Designing an antibody Fv against a Streptomyces tetratricopeptide repeat protein

Target sequence: MPLAERALRIDEAAYGPDDPYVSFDLVALATVHADLGDYATAVPLIARALRIREAHYPPDHLYIGYALLFKAQALHALNDPSAGEPARRGADILHRQLGRTHPKTEDAFALADRLRG

Starting Fv, numbered sequentially along each chain: VH: DVQLQESGPSLVKPSQTLSLTCSVTGDFTSHAFTSWIRKFPGNRLEYMGYVLLEGDAEYNPSLKSRISITRDTSKNQYYLDLNSVTTEDTATYYCANPRNQYWGQGTLVTVSA VL: DIVLTQSPATLSVTPGNSVSLSCRASQSVSNSLHWYQQKSHESPRLLIKYTSTLMSGIPSRFSGSGSGTDFTLSINSVETEDFGMYFCQQNYGTPPTFGGGTKLEIK

Predicted starting complex, target first:
């Protein structure tokens, strides 16, 4: 936890709050919170990382796809019905980038199907 | 201060598996984003793959059937396995977190009968 | 794969003079183009990320410019420590790729 928070502060100070490097620090910090069961803190961190990545990468980039799936998992853990949209979008990205038979694509569609409704 | 160090064999026979270890030491965050990059004779660099904190490893498609990148977070170690090597896999292999300017010294692996 | 073509392959320069190194992408990489330096017997070092953002600790005589498919690394007043290989790298497309490099050497 303290190292992930420090990494975020260092990169924000060096490059500004919207730099692509900050998005990786945000996901790392969100991962630590999620591992401790704190999904309520993880979701806003993931959402901010997505905003940064969408400004700097193509909309079908794997960095966006994986962050969307992470957001869906965190929202689902909070029983938030909005989890389905990021799950579907993330699965579509993985399908385009990795192909239909890739294990990660199959897992993503299984998640999206579970969160349908 | 962070240091990365590659270790493993310097000579591998064709058709064998090349296995390398990247050890990470120093003040490094648990979110380490570790990549494997190799430099061929003639100075061509190739990005091999990486491991993500939020997911599994992702590989260069040209290597996907032969490559595995794994991690042991308790030891701060990252592993590269490259199956079925040929002489064209002769290269200097680096582990790196380029975002934070951390590269290992590199290890030359020669594939020869 | 997105191919990055660097030119010239070798650039000879007298210390104190300025140089520009070119990187051309086979398709647009937006601003997701990065520059590395590698000196003899050393590991690569990231100089510039995302076209023009200078990494911490890199001298201000280095600068980057360009967009889309055409990118330039400029070194104002080359110093003897600057000689070595320079590589561009993109992570806009999958997989990430490197250019073939430019060797900067003493004239």
């Amino acid at each position: 936890m303290p190292l992930a928070e420090r990494a975020l502060r260092i990169d924000e100070a060096a490059y500004g709050p919207d730099d692509p490097y900050v998005s990786f620090d945000l996901v790392a910090l969100a991962t630590v919170h999620a591992d401790l069961g704190d999904y309520a803190t993880a979701v806003p961190l993931i959402a901010r990382a997505l905003r940064i990545r969408e400004a700097h990468y193509p909309p079908d980039h794997l960095y966006i796809g994986y962050a969307l799936l992470f957001k869906a998992q965190a929202l689902h853990a909070l029983n938030d019905p909005s989890a389905g949209e990021p799950a579907r979008r993330g699965a579509d990205i993985l399908h385009r980038q990795l192909g239909r038979t890739h294990p990660k694509t199959e897992d993503a569609f299984a998640l999206a199907d579970r969160l349908r409704g | 201060d962070v240091q990365l160090q590659e270790s493993g064999p310097s000579l591998v026979k064709p058709s064998q598996t090349l296995s390398l270890t990247c050890s990470v030491t120093g003040d490094f965050t648990s979110h380490a984003f570790t990549s494997w990059i190799r430099k061929f004779p003639g100075n061509r660099l190739e990005y091999m793959g990486y491991v993500l904190l939020e997911g599994d490893a992702e590989y260069n498609p040209s290597l996907k059937s032969r490559i595995s990148i794994t991690r042991d977070t308790s030891k701060n170690q990252y592993y590269l396995d490259l199956n079925s090597v040929t002489t064209e896999d002769t290269a200097t292999y680096y582990c790196a977190n380029p975002r934070n300017q951390y590269w290992g010294q590199g290890t030359l692996v020669t594939v020869s009968a | 794969d997105i191919v990055l073509t660097q030119s010239p392959a070798t650039l000879s320069v007298t210390p104190g003079n300025s140089v520009s190194l070119s990187c051309r992408a086979s398709q647009s990489v937006s601003n997701s183009l990065h520059w590395y330096q590698q000196k003899s017997h050393e590991s690569p070092r990231l100089l510039i990320k995302y076209t023009s953002t200078l990494m911490s600790g890199i001298p201000s005589r280095f600068s980057g410019s360009g967009s889309g498919t055409d990118f330039t690394l400029s070194i104002n007043s080359v110093e003897t420590e600057d000689f070595g290989m320079y590589f561009c790298q993109q992570n806009y497309g999958t997989p990430p790729t490197f250019g073939g490099g430019t060797k900067l050497e003493i004239k």

Every structure and outcome here is a computed prediction, and none comes from a binding experiment.

1. Light-chain Tyr50 rests against target Pro20, Tyr21 and Tyr57 and hydrogen-bonds to Tyr57. What does Y50L do to the starting design, our first reference? Prediction: The mutation is neutral. Leucine keeps only Pro20, but heavy-chain Phe33 and Leu53 now reach target Phe24 and Thr31, respectively, which may compensate. The reference stays.

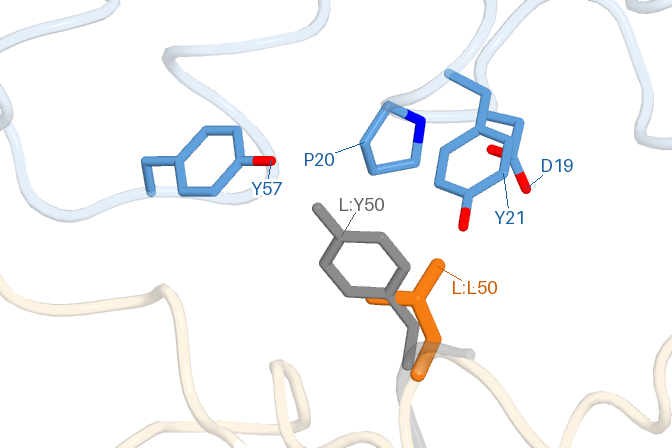
Light-chain Y50L near target Asp19, Pro20, Tyr21 and Tyr57, with the old side chain gray, the new one orange and target residues blue. Here and below, any dashes link polar atoms that lie close in one sampled model; the discussion ignores those that don't recur across predictions.

2. Light-chain Tyr92 lies against target Pro58. How does Y92L fare? Prediction: This mutant is inferior by the score, and its placement on the target is uncertain. Aromatic rings stack well on proline, and branched leucine may be a poor substitute.

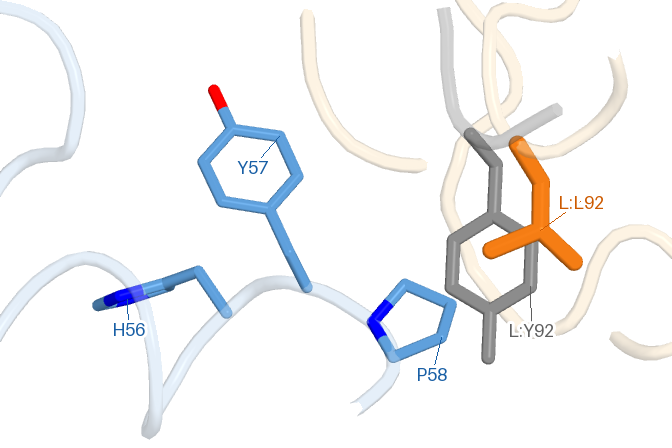
Light-chain Y92L beside target His56, Tyr57 and Pro58.

3. Heavy-chain Phe33 has no consistent partner, heavy-chain Glu58 touches and hydrogen-bonds to target Tyr66, and light-chain Thr53 grazes target Tyr15. What follows from heavy-chain F33W/E58L with light-chain T53L? Prediction: The combination is deleterious and yields no reliable binding mode. Leucine cannot make the glutamate's hydrogen bond, but any of the three mutations could be responsible.

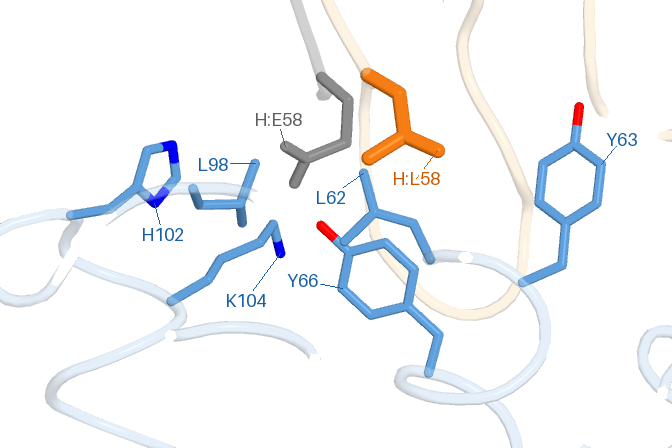
Heavy-chain E58L among target Leu62, Tyr63, Tyr66, Leu98, His102 and Lys104.

4. Heavy-chain Arg99 sits against target Tyr21 and Phe24. What happens with R99Q? Prediction: The mutant is level with the reference, which stays. Glutamine retains both contacts and adds a backbone hydrogen bond with Tyr21, suggesting that this packing needs no positive charge.

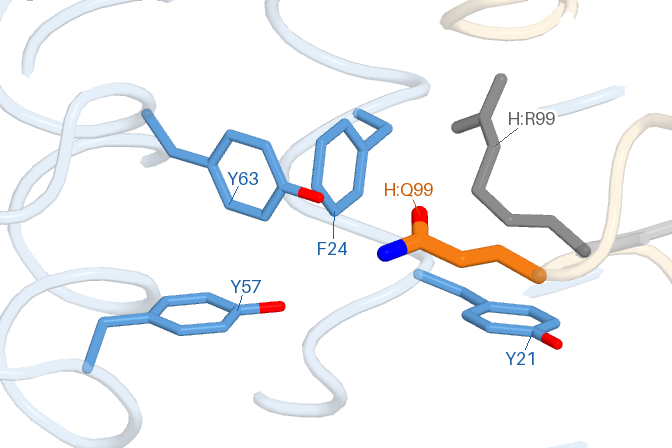
Heavy-chain R99Q with target Tyr21, Phe24, Tyr57 and Tyr63.

5. How does Y92W compare with the light-chain tyrosine that touches target Pro58? Prediction: It is neutral and is not kept. Tryptophan covers target His56, Tyr57 and Pro58, light-chain Ser32 hydrogen-bonds to the His56 backbone, and heavy-chain Glu58 meets target Leu98. Considering the leucine mutant too, an aromatic ring seems to matter here, while extra size brings no advantage.

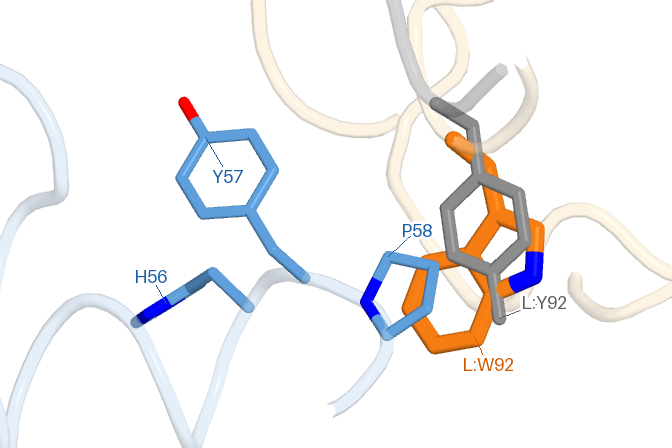
Light-chain Y92W beside target His56, Tyr57 and Pro58.

6. Heavy-chain Pro98, in CDR-H3, makes no lasting contact with the target. What is the effect of P98L? Prediction: It is strongly deleterious, leaving the arrangement of the complex in doubt. Contacts do not explain this, but proline's rigid backbone may shape the loop that presents neighbouring Arg99.

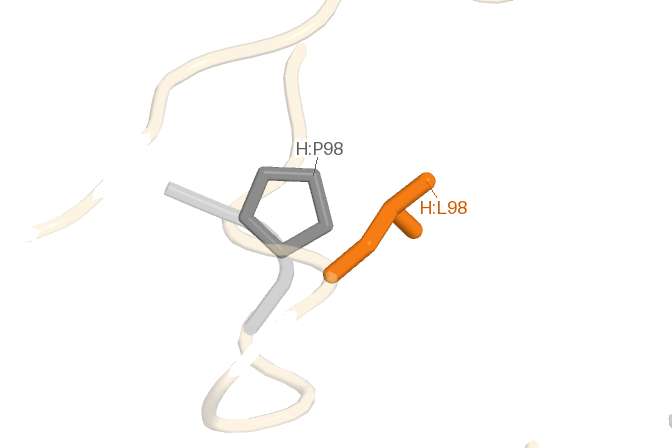
Heavy-chain P98L, with no target residue close enough to draw.

7. Heavy-chain Ser30 has no regular contact, light-chain Tyr92 meets target Pro58, and light-chain Thr94 brushes target Gln97. How does heavy-chain S30K with light-chain Y92K/T94V perform? Prediction: By the score it is far inferior, and no dependable pose emerges. Losing the ring at position 92 would fit the Y92L result, although the other mutations may contribute.

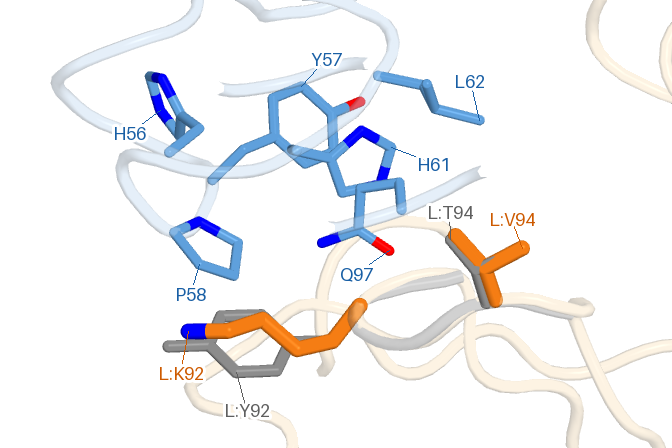
Light-chain Y92K/T94V laid onto the earlier design's pose, near target His56, Tyr57, Pro58, His61, Leu62 and Gln97.

8. In the heavy chain, His31 lacks a stable partner, Tyr50 just reaches target Tyr63, and Glu58 contacts and hydrogen-bonds to target Tyr66. What does H31V/Y50V/E58W do? Prediction: The set is deleterious, with no trustworthy placement. Both mutants that make Glu58 hydrophobic are inferior, but neither tests that change alone.

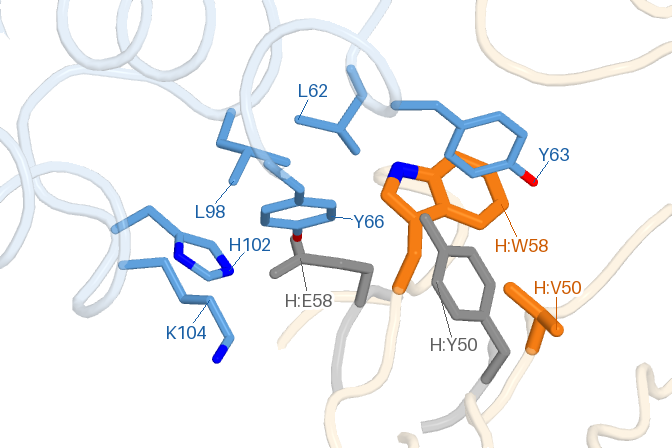
Heavy-chain Y50V/E58W among target Leu62, Tyr63, Tyr66, Leu98, His102 and Lys104.

9. Light-chain Tyr50 nestles among target Pro20, Tyr21 and Tyr57. What comes of Y50R? Prediction: The mutant is inferior by the score and cannot be positioned with confidence. Since leucine is tolerated, this ring-lined patch probably prefers a hydrophobic side chain to a charged one, despite nearby target Asp19.

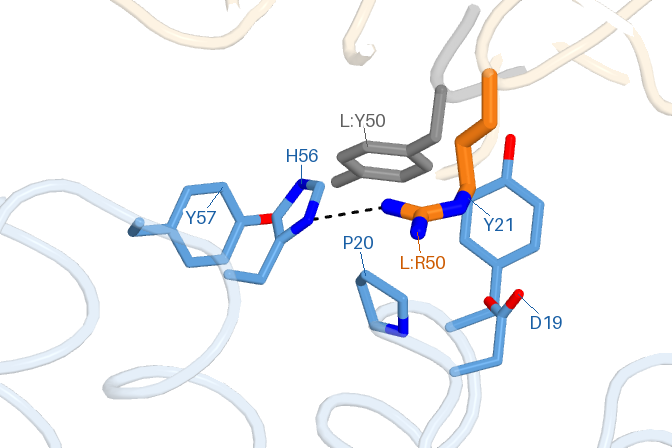
Light-chain Y50R near target Asp19, Pro20, Tyr21, His56 and Tyr57.

10. Heavy-chain Ala57, in CDR-H2, has no persistent target contact. How does A57E compare? Prediction: It is strongly beneficial and becomes the reference. Glu57 lies along target Lys104 and makes a backbone hydrogen bond with target Tyr66. Heavy-chain Asp56 also reaches Tyr66, while heavy-chain Glu58 loses its hydrogen bond there. A long acidic side chain beside a lysine plausibly helps seat the loop.

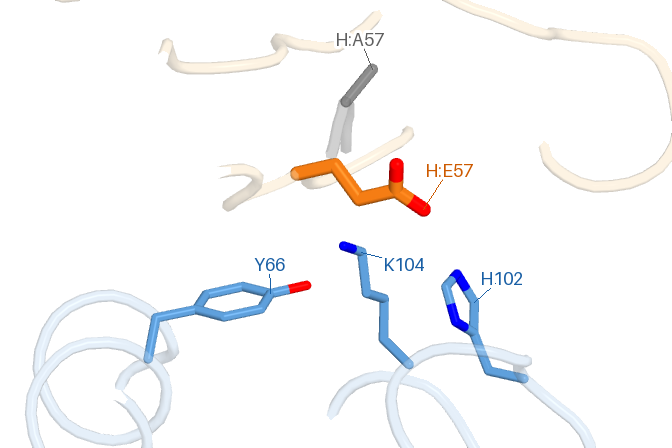
Heavy-chain A57E with target Tyr66, His102 and Lys104.

11. In the A57E reference, heavy-chain Leu53 has no firm contact, and light-chain Ser32 skims target His56 and Tyr57. Heavy-chain Arg99 touches target Tyr21 and Phe24 and now forms salt bridges with target Asp11 and Asp25. What results from heavy-chain L53A/R99K with light-chain S32L? Prediction: The mutant is far superior by the score, and all three mutations carry forward. Ala53 fits against target Ala28, Lys99 preserves arginine's contacts, and Leu32 meets target Tyr57 as light-chain Tyr92 leaves it. Heavy-chain Asp27 and Glu57 gain salt bridges with target Arg6 and Lys104, respectively, and light-chain Thr94 reaches target Leu62. A closer fit may explain the gain, but no single mutation can be credited.

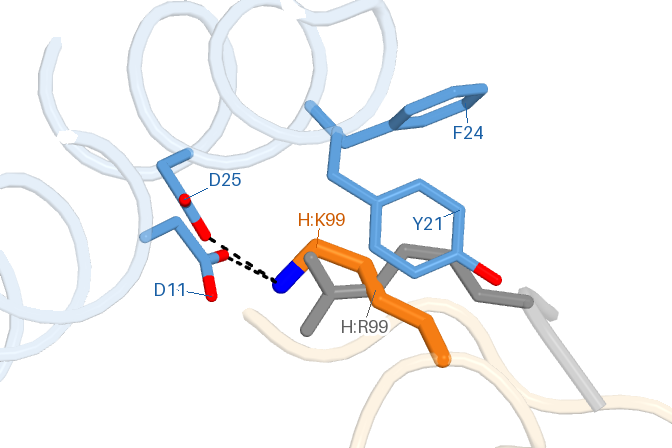
Heavy-chain R99K with target Asp11, Tyr21, Phe24 and Asp25.

12. Light-chain Thr94 now touches target Leu62. What does T94N change? Prediction: The effect is neutral, so threonine stays. Asparagine keeps that contact, suggesting that either small polar residue serves. Heavy-chain His31 gains contact with target Thr31 and a hydrogen bond to target Asp35, without evident benefit.

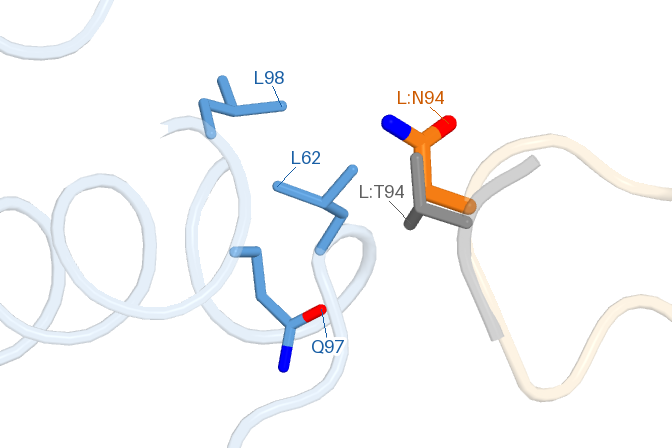
Light-chain T94N near target Leu62, Gln97 and Leu98.

13. Heavy-chain Asp27 touches target Leu3 and pairs with target Arg6. Heavy-chain Lys99 pairs with target Asp11 and Asp25 and lies against target Tyr21 and Phe24, while light-chain Met55 also touches Tyr21. How does heavy-chain D27I/K99W with light-chain M55F fare? Prediction: The combination is strongly deleterious. On the target, Ile27 meets Arg6, Ala7 and Ile10; Trp99 meets Tyr21, Phe24, Tyr57 and Tyr63; and Phe55 shifts to Tyr15. The salt bridges from positions 27 and 99 vanish, light-chain Lys49 and Tyr50 lose target Tyr21, and heavy-chain Tyr50 loses target Tyr63. Added bulk may disturb the fit while leaving charges unpaired, though the mutations' shares cannot be separated.

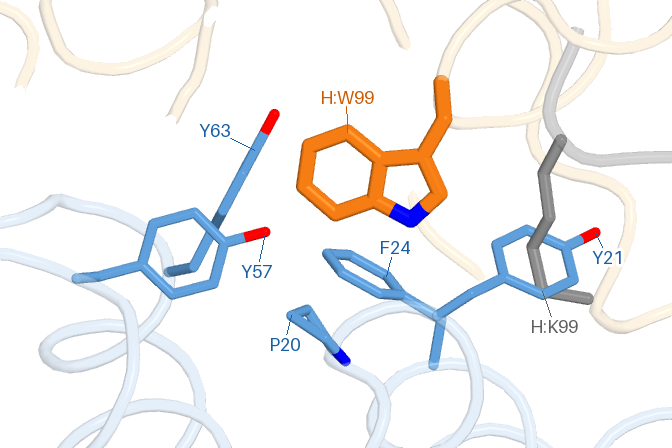
Heavy-chain K99W, with the old binder laid onto the new pose, near target Pro20, Tyr21, Phe24, Tyr57 and Tyr63.

14. Heavy-chain Asp56 rests on target Tyr66 and forms a salt bridge with target Lys104. What does D56G do? Prediction: It is beneficial, and the mutant becomes the reference. Glycine scarcely reaches Tyr66, heavy-chain Glu57 loses its own salt bridge to Lys104, and light-chain Thr94 leaves target Leu62. However, the backbone of heavy-chain Gly55 now hydrogen-bonds to Lys104. Glycine's flexibility may allow a turn that outweighs those losses.

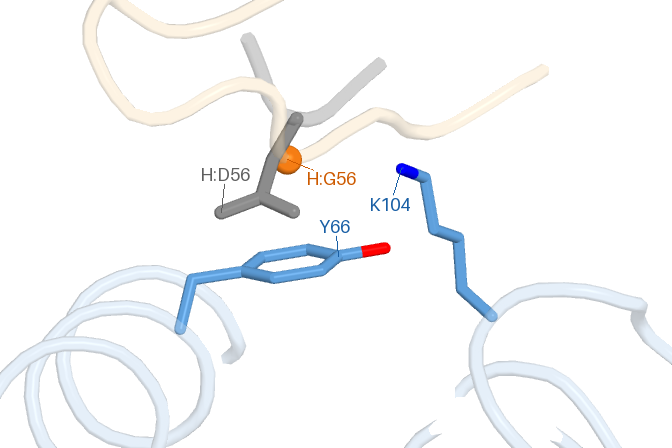
Heavy-chain D56G beside target Tyr66 and Lys104.

15. Heavy-chain Thr29 contacts target Leu3. What is the effect of T29V? Prediction: The score is essentially unchanged, and the reference stays. Valine, though similar in shape and more hydrophobic, does not maintain the contact, which therefore probably contributes little.

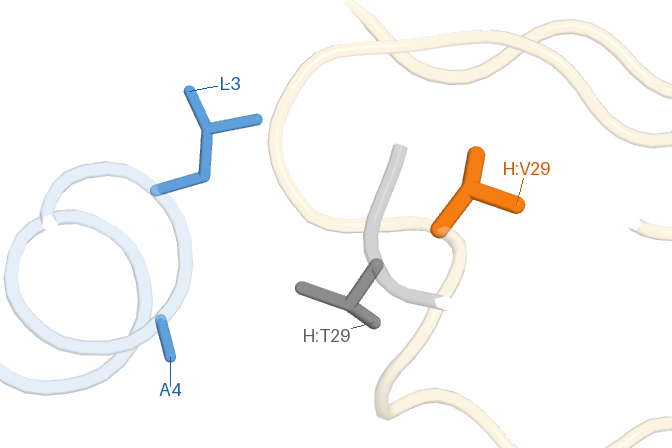
Heavy-chain T29V near target Leu3 and Ala4.

The best design carries heavy-chain L53A/D56G/A57E/R99K and light-chain S32L. It is far superior to the start by the score, and its interface is modelled with confidence.

Final sequence: VH: DVQLQESGPSLVKPSQTLSLTCSVTGDFTSHAFTSWIRKFPGNRLEYMGYVLAEGGEEYNPSLKSRISITRDTSKNQYYLDLNSVTTEDTATYYCANPKNQYWGQGTLVTVSA VL: DIVLTQSPATLSVTPGNSVSLSCRASQSVSNLLHWYQQKSHESPRLLIKYTSTLMSGIPSRFSGSGSGTDFTLSINSVETEDFGMYFCQQNYGTPPTFGGGTKLEIK

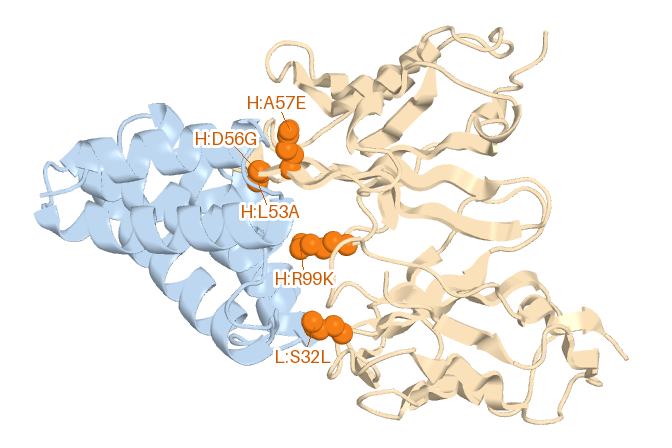
The final complex, with the target pale blue, the binder pale orange and side chains that differ from the start as orange spheres.

Around target Tyr66, His102 and Lys104, the predictions favor heavy-chain glutamate at 57, the clearest single gain, and glycine at 56, both accompanied by backbone hydrogen bonds. Beside target Tyr21, Phe24, Asp11 and Asp25, they favor a slender polar side chain at heavy-chain 99, with lysine able both to lie against the rings and to pair with the acids.

In the light chain, they favor tyrosine or leucine at 50, facing target Pro20, and an aromatic ring at 92, against target Pro58. Light-chain Lys49 pairs with target Asp19 but is untested. Heavy-chain Ala53 against target Ala28 and light-chain Leu32 against target Tyr57 have support only in combination with R99K.

The predictions disfavor leucine in place of heavy-chain Pro98 or light-chain Tyr92, and arginine at light-chain 50. On weaker evidence from combined mutations, they also disfavor replacing the charged residues at heavy-chain 27, 58 and 99 with large hydrophobic ones.